The binder covers a patch of an archaeal PilT domain protein made of several helices and their adjoining loops. One loop presents glutamates, a helix and the loop after it present lysines, and a partly hydrophobic stretch lies between them. The binder is a nanobody, numbered sequentially along its chain.

Target: MKVLLDTSLLLPTLGIEVERADKILKRLRDHELYYSDFSILECLWVVNSLKKKGKFDYDSFESGIKSILECYAKADINAEIVLKAFEIHEMGHKDIIDCLLYSTALHNNMKFASLDNELKKFVRNNNLEYIFFK

Starting nanobody: QVQLQESGGGLVQAGGSLRLSCAASGSISSYAIWDWDRQAPGKQRELVATIFSGGNTNYADSVKGRFTISRDNAKNTVYLQMNSLKPEDTAVYYCNALRVGSNLKLNDYWGQGTQVTVSS

Predicted structure:
């Protein structure tokens, strides 16, 4: 199936391990994996934070970013996605990037692989379509 | 709360060796970026060695070829093997672990430090 990866699930490919990500990534092995430019932006924010602490592995980042762009498909935005993300943000979910990623997956008929329990709870509580991978 | 405890410091003659250990009280080793930092009297803290979660390592130029960082994820422990020690290696050595949370925040843990003194 088509699965959009949240930022926390892209970071390990860049050499930046995230707690609980390894379990989900093993289950994603045989699926068609997608990324969003918004998640690439968030990866860069994490990378910048690591650089400021002197804990940045450029070689892992370089090979990882090339691997994502070569092996994963890109999920693009359109006006409908942006407008839906705005609606979800207006409903009360404060993280606009989460809103954009969820909306991207929704409008592209993808499952959304995420470790974000707050977003999952928000979607369920507001009767939004529950599209989270596994 | 995760706590880090350094051990293995002490007094050693120039040219000698020491092995520092850093044990974590919680299970963070496999996902953390581990550093050894050091601070000599009157100087700024400097990064000595890093082991990334993927196993790649980096070293300060001043210790490259003499120091080796390694880890044992089963024991939640990171090591610094220090060979060919010089008086300028005299410092308090600090262990640091940094994790990236699922919320993308950096969680930073520091040990109390262990003294290494290298006599000429």

All structures and binding effects here are model predictions, so experiments might show something different. Each step is compared with the running best, and replacements are always in the binder.

Step 1 combines S30K in CDR1 with R99K in CDR3. Ser30 only grazes the target's Glu17, while Arg99 forms a salt bridge with its Glu19. The pair is predicted to boost binding and becomes the running best. Lys99 keeps the bridge and Lys30 adds one to target Asp22, so extra positive charge probably suits this acidic loop.

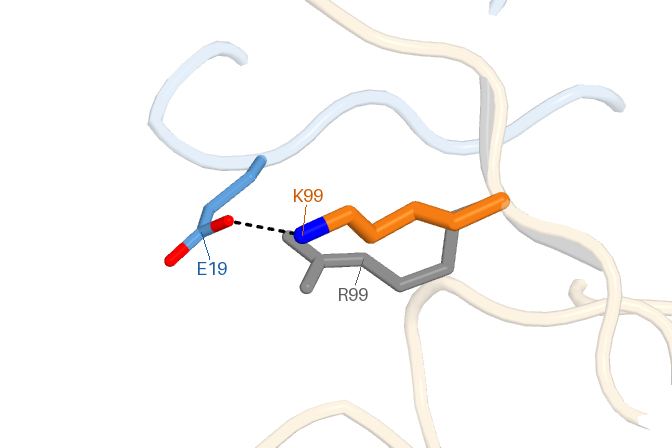
R99K beside target Glu19, with the old side chain gray, the new one orange and the target's residues blue. The close-ups each come from a single predicted structure, whose polar contacts are dashed; the discussion ignores those that don't recur across predictions.

Step 2 makes L98V and G101R in CDR3. Leu98 rests against target Lys53 and Lys55, and Gly101 brushes target Val18. The calculation favors the variant, and both replacements are kept. Val98 holds the same partners, Arg101 makes little contact, and the binder's Val100 now packs against target Leu50. The shorter side chain may let the loop settle closer.

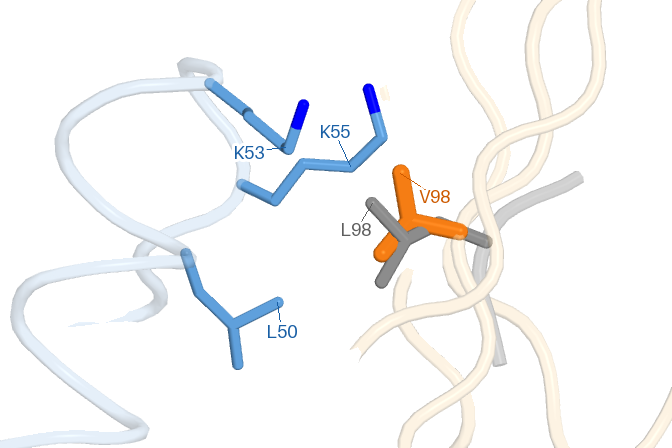
L98V with target Leu50, Lys53 and Lys55.

Step 3 brings S102R and L106D to CDR3, where Ser102 touches target Leu115 and Leu106 lies along the helix bearing Ser49, Leu50 and Lys53. This is expected to be a much weaker binder and is dropped. No reliable pose emerges, though forcing a carboxylate into leucine's hydrophobic site is a plausible cause.

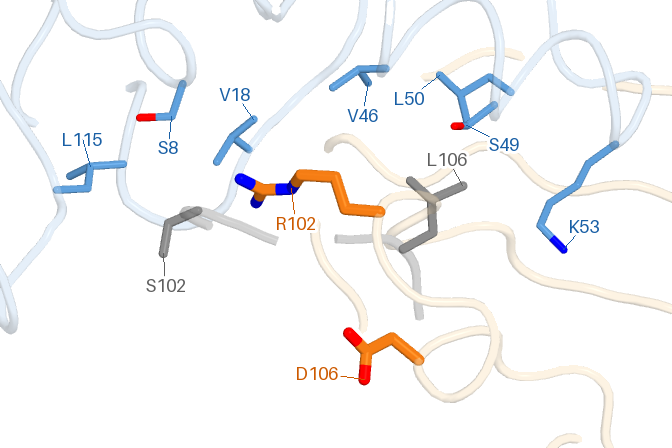
S102R and L106D laid onto the earlier design's pose, near target Leu115, Ser49, Leu50 and Lys53.

Step 4 pairs K99R with V100A. Lys99 bridges to target Glu19, and Val100 sits among target Ile16, Val46 and Leu50. Binding is predicted to diminish sharply, so neither stays. Arg99 shifts its bridge to Glu17, Ala100 trades side-chain packing for backbone hydrogen bonds, and the binder's Leu104 loses Val46. Since the starting design also has Arg99, the emptied hydrophobic site is the likelier culprit.

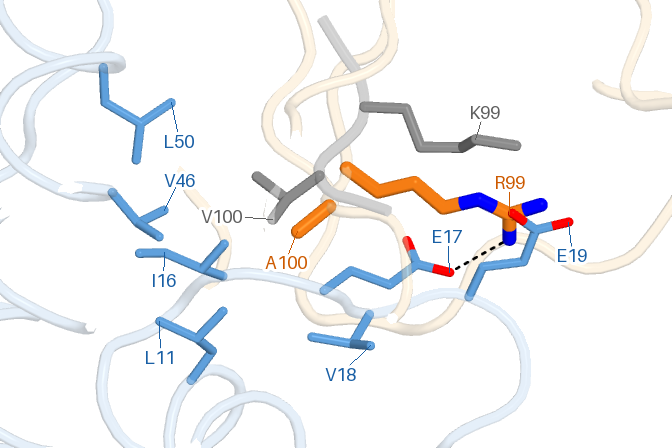
V100A and K99R with target Ile16, Glu17, Glu19, Val46 and Leu50.

Step 5 tries Y31Q in CDR1 with S102R. Tyr31 covers target Val18 and Glu19, and Ser102 meets Leu115. The variant is predicted to bind worse and is set aside. Gln31 packs only against Glu17, while Arg102 keeps Leu115 but approaches target Arg20. Lost aromatic packing and charge repulsion could both contribute.

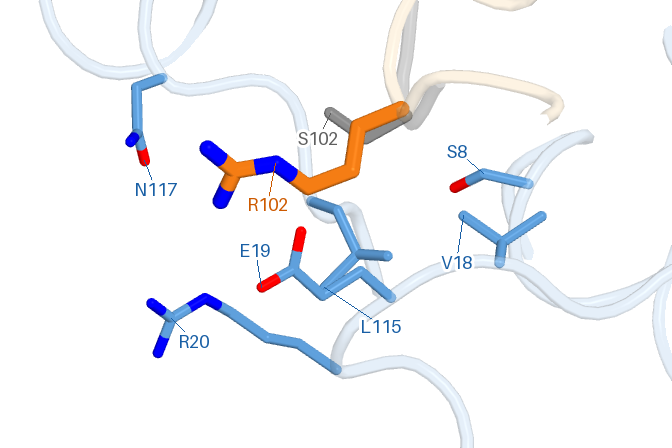
S102R near target Arg20 and Leu115.

Step 6 makes K30N and D35H in CDR1, where Lys30 pairs with target Asp22 and Asp35 with target Lys55. The calculation strongly disfavors this, leaving the running best unchanged. Asn30 has no lasting contact, and His35 still touches Lys55 but offers a hydrogen bond in place of a charge pair. Losing both salt bridges probably explains the drop.

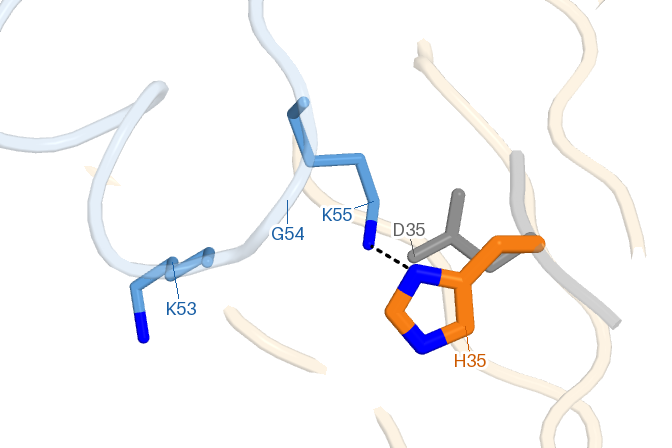
D35H beside target Lys53, Gly54 and Lys55.

In step 7, K30I replaces the partner of target Asp22, and V98Y replaces the valine against Lys53 and Lys55. The combination is predicted to be highly deleterious and is discarded. Ile30 makes no steady contact, and Tyr98 keeps only Lys55. Hydrogen bonds from the binder's Ser53 and Asn56 are lost and Val100 shifts, suggesting that the bulky ring disturbs the fit, on top of the missing charge.

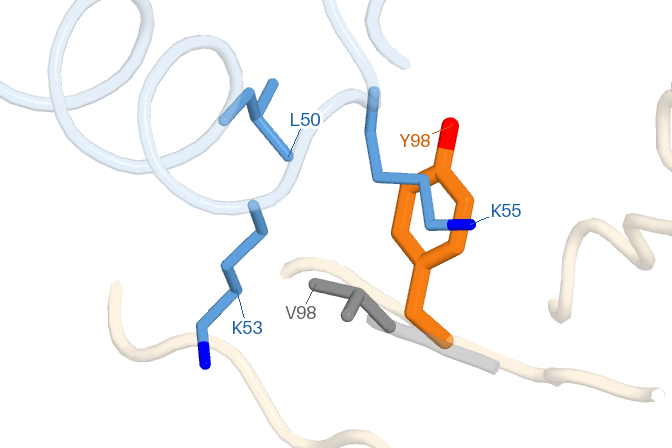
V98Y with target Leu50, Lys53 and Lys55.

Step 8 combines N56F in CDR2 with V98T and S102D. Asn56 hydrogen-bonds to target Asp57 and Ser60, Val98 leans on Lys53 and Lys55, and Ser102 on Leu115. A far weaker binder is expected, and none is retained. Asp102 gains a salt bridge with Arg20 and Thr98 a hydrogen bond to Lys55, but Phe56 merely packs against Asp57, and the binder's Ser53 lets go of Gly15. The polar losses in CDR2 may outweigh the gains.

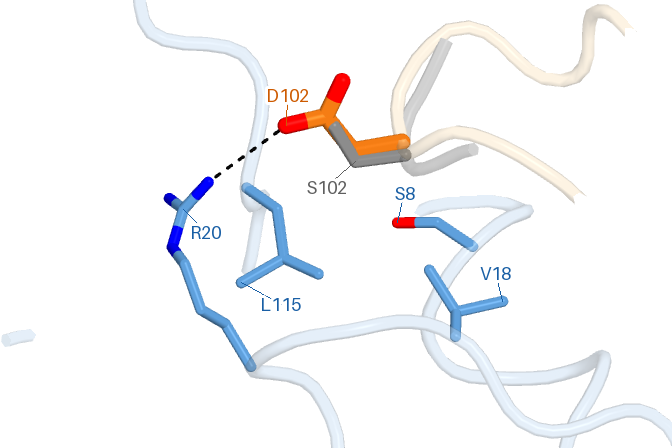
S102D near target Arg20 and Leu115.

Step 9 makes I33T and W34L in CDR1 and N107Y in CDR3. Ile33 packs against target Leu50 and Lys55, while Trp34 and Asn107 have no stable contact. The set is predicted to be beneficial and joins the running best. Thr33 only skims Lys55, and the other two remain off the target. Elsewhere, Lys30 bridges to Glu19, framework Leu47 reaches Lys55 and Asn56 packs against Asp57, though Tyr31 and Val100 shed some packing. The benefit seems indirect and cannot be assigned to one replacement.

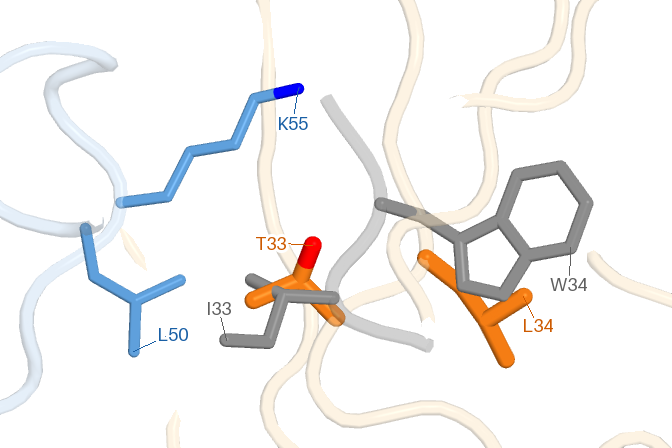
I33T and W34L with target Leu50 and Lys55.

Step 10 introduces V98T and L106P. Val98 touches target Lys55, and Leu106 touches Ser49, Leu50 and Lys53. Predicted binding is much worse, so the running best stands. Thr98 hydrogen-bonds to Lys55 and Pro106 keeps leucine's partners, but the Lys30 bridge and Leu47 contact disappear. Proline may strain CDR3, or threonine may be too polar for its site.

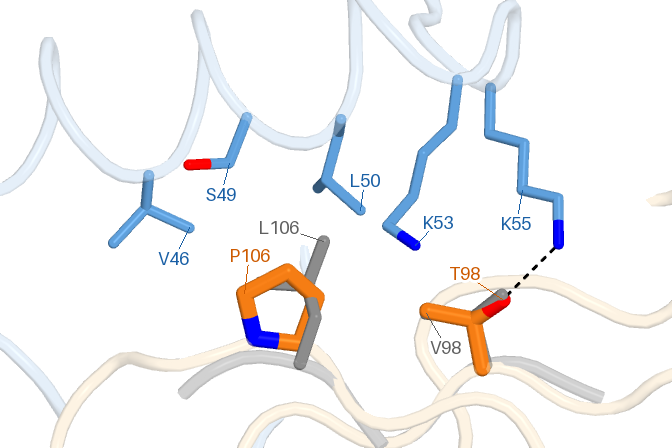
L106P and V98T with target Ser49, Leu50, Lys53 and Lys55.

Step 11 alters CDR2 with F52T and N56K. Phe52 spans target Lys55, Phe56 and Asp57, and Asn56 hydrogen-bonds to Asp57. The pair is predicted to diminish binding greatly and is not kept. Thr52 scarcely reaches Asp57, and the binder's Ser53 loses its bonds to the Gly15 and Glu17 backbone. A new bridge from Lys56 to Asp59 apparently cannot make up for this loosening.

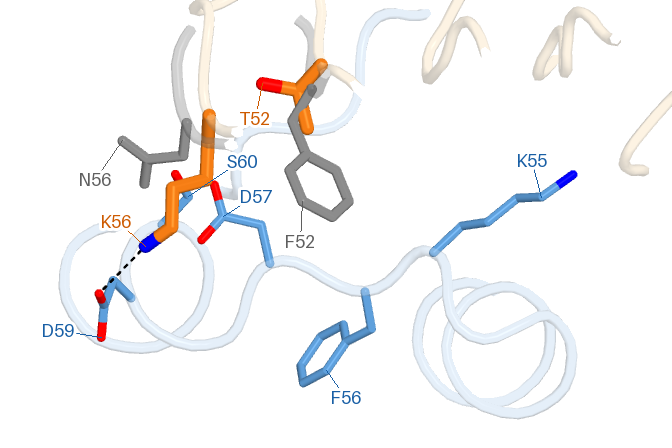
N56K and F52T with target Lys55, Phe56, Asp57 and Asp59.

Step 12 tests S29Y in CDR1 with L106F. Ser29 grazes target Glu17, and Leu106 lies on Ser49, Leu50 and Lys53. The variant is heavily disfavored by the calculation and goes no further. Tyr29 adds little, the binder's Phe106 extends to Val46, and Lys30 loses Glu19. Either ring might crowd the interface, although the contacts do not settle this.

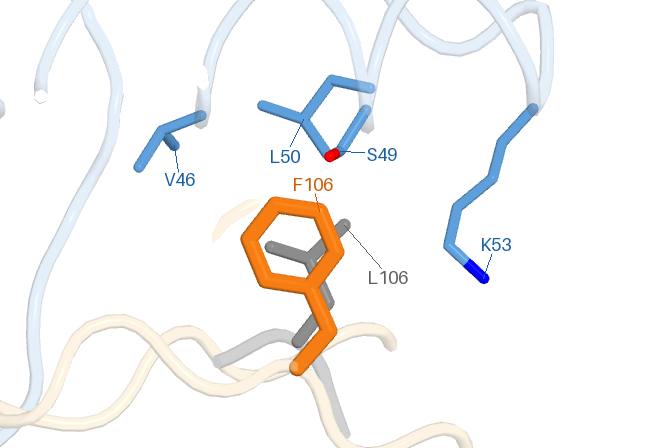
L106F against target Val46, Ser49, Leu50 and Lys53.

Step 13 makes T33S, S53D and L104I, one in each CDR. Thr33 skims target Lys55, Ser53 hydrogen-bonds to the backbone of Gly15 and Glu17, and Leu104 packs against Thr7, Ser8 and Glu42. The result is expected to bind far more weakly and is dropped. Ser33 changes little, and Ile104 adds Leu11 and Val46. Asp53, however, gives up the backbone bonds and sets a negative charge beside Glu17, the most evident liability.

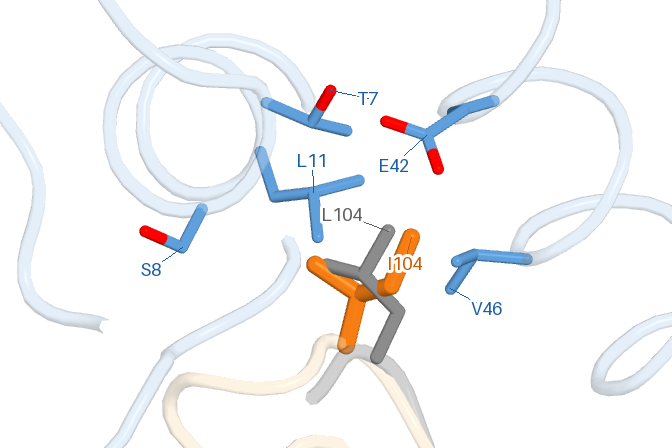
L104I among target Thr7, Ser8, Leu11, Glu42 and Val46.

Step 14 joins Y31D and F52L to L104I. Tyr31 now just brushes target Glu17, Phe52 covers Lys55, Phe56 and Asp57, and Leu104 meets Thr7, Ser8 and Glu42. These are predicted to be strongly deleterious together and are left out. Asp31 sits near the like-charged Glu17, Leu52 misses Phe56, and Ile104 again broadens its packing. Repulsion and lost aromatic contact are plausible causes, but isoleucine, shared with step 13, may also cost something.

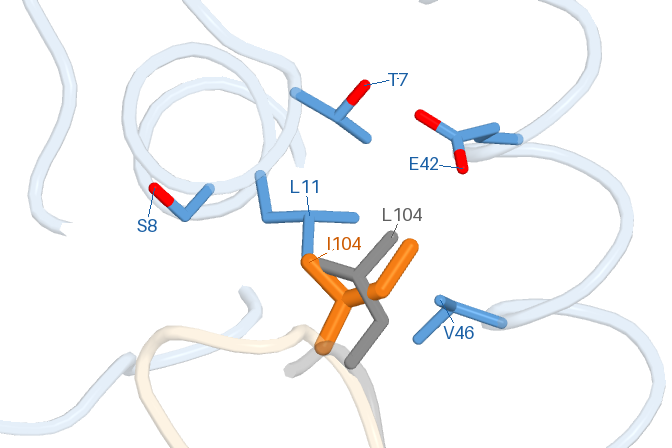
L104I with target Thr7, Ser8, Leu11, Glu42 and Val46.

Step 15 brings T33V, G54M and L106I. Thr33 lightly touches target Lys55, Gly54 in CDR2 has no regular partner, and Leu106 meets Ser49, Leu50 and Lys53. The variant is predicted to bind much worse and is not adopted. Val33 packs against Lys55 and Met54 against Gly15, while Ile106 loses Lys53. Asp35 and Leu47 stop packing against Lys55, perhaps displaced by valine, and the CDR2 turn may need glycine's flexibility.

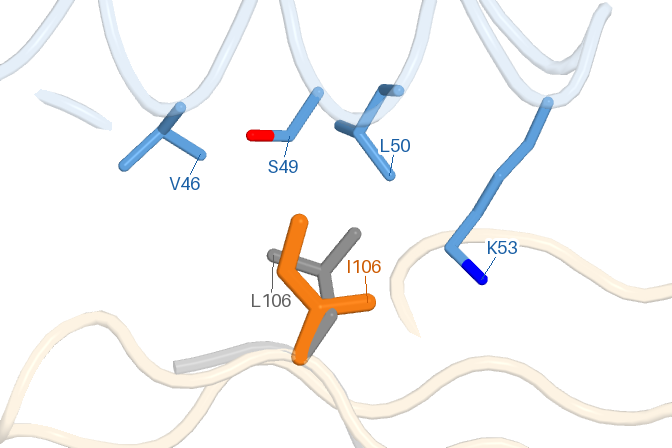
L106I against target Val46, Ser49, Leu50 and Lys53.

Step 16 pairs A32W in CDR1 with N56R. Ala32 grazes target Ile16 and Glu17, and Asn56 hydrogen-bonds to Asp57. The calculation disfavors this by a wide margin, and the running best holds. Arg56 forms a salt bridge with Asp57, but Trp32 finds no steady contact, and Lys30 swings from Glu19 to Asp22. Accommodating tryptophan probably rearranges CDR1.

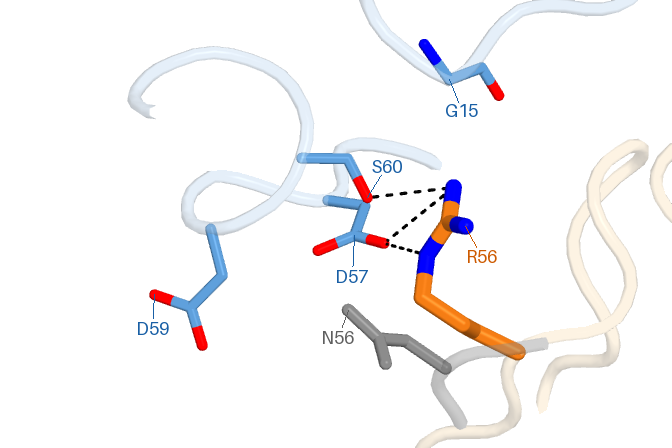
N56R near target Asp57, Asp59 and Ser60.

Step 17 combines D35S with L106F. Asp35 bridges to target Lys55, and Leu106 rests on Ser49, Leu50 and Lys53. A large loss of binding is predicted, and neither replacement is carried forward. Ser35 offers only a hydrogen bond, Val98 loses Lys55, and the binder's Phe106 again reaches Val46. The missing charge echoes step 6 and the larger ring echoes step 12, so both may matter.

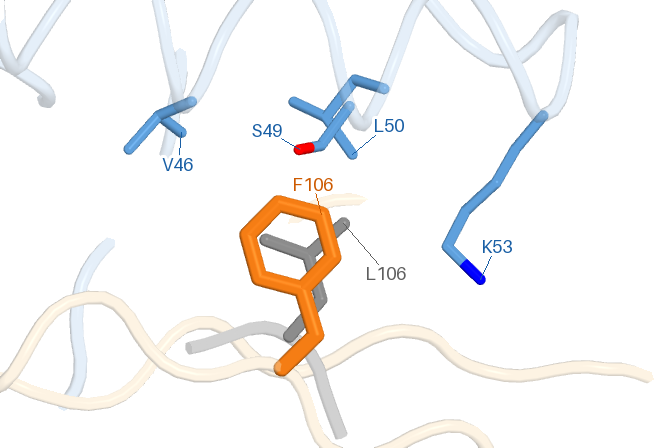
L106F with target Val46, Ser49, Leu50 and Lys53.

The best design overall comes from step 9 and carries S30K, I33T, W34L, L98V, R99K, G101R and N107Y. It has a confidently modelled interface and is predicted to bind far better than the start.

Final nanobody: QVQLQESGGGLVQAGGSLRLSCAASGSISKYATLDWDRQAPGKQRELVATIFSGGNTNYADSVKGRFTISRDNAKNTVYLQMNSLKPEDTAVYYCNAVKVRSNLKLYDYWGQGTQVTVSS

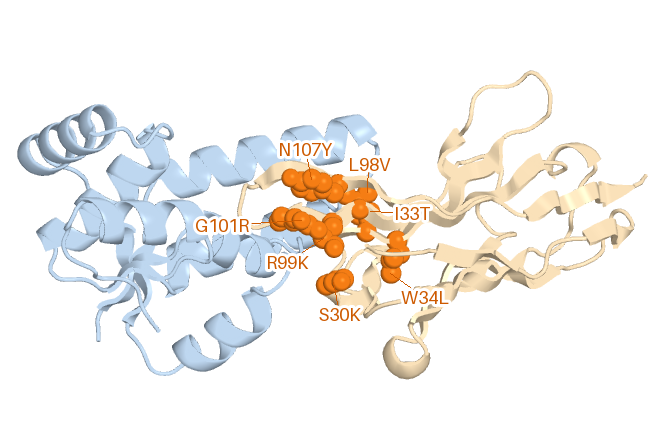
The final complex, with the target pale blue, the binder pale orange and side chains that differ from the start as orange spheres.

Because replacements always come in groups, preferences at single positions are inferences. The predictions favor positive charge facing target Glu19, supplied by the binder's Lys30, Lys99 and Arg101, and negative charge facing target Lys55 and Lys53, supplied by Asp35 and Asp108. In CDR2 they favor an aromatic ring at 52 over target Phe56, a small hydrogen-bonding serine at 53 against the Gly15 and Glu17 backbone, and asparagine at 56 beside Asp57. CDR3 does best with aliphatic side chains: valine at 98 and 100, and leucine at 104 and 106, the latter against target Leu50.

The predictions argue against acids near target Glu17, arginine near Arg20, neutralizing position 35, shrinking 52 or 100, and adding bulk at 32 or 98. Every variant that replaces Leu106 fares much worse, and new contacts seldom appear to repay the loss of established ones.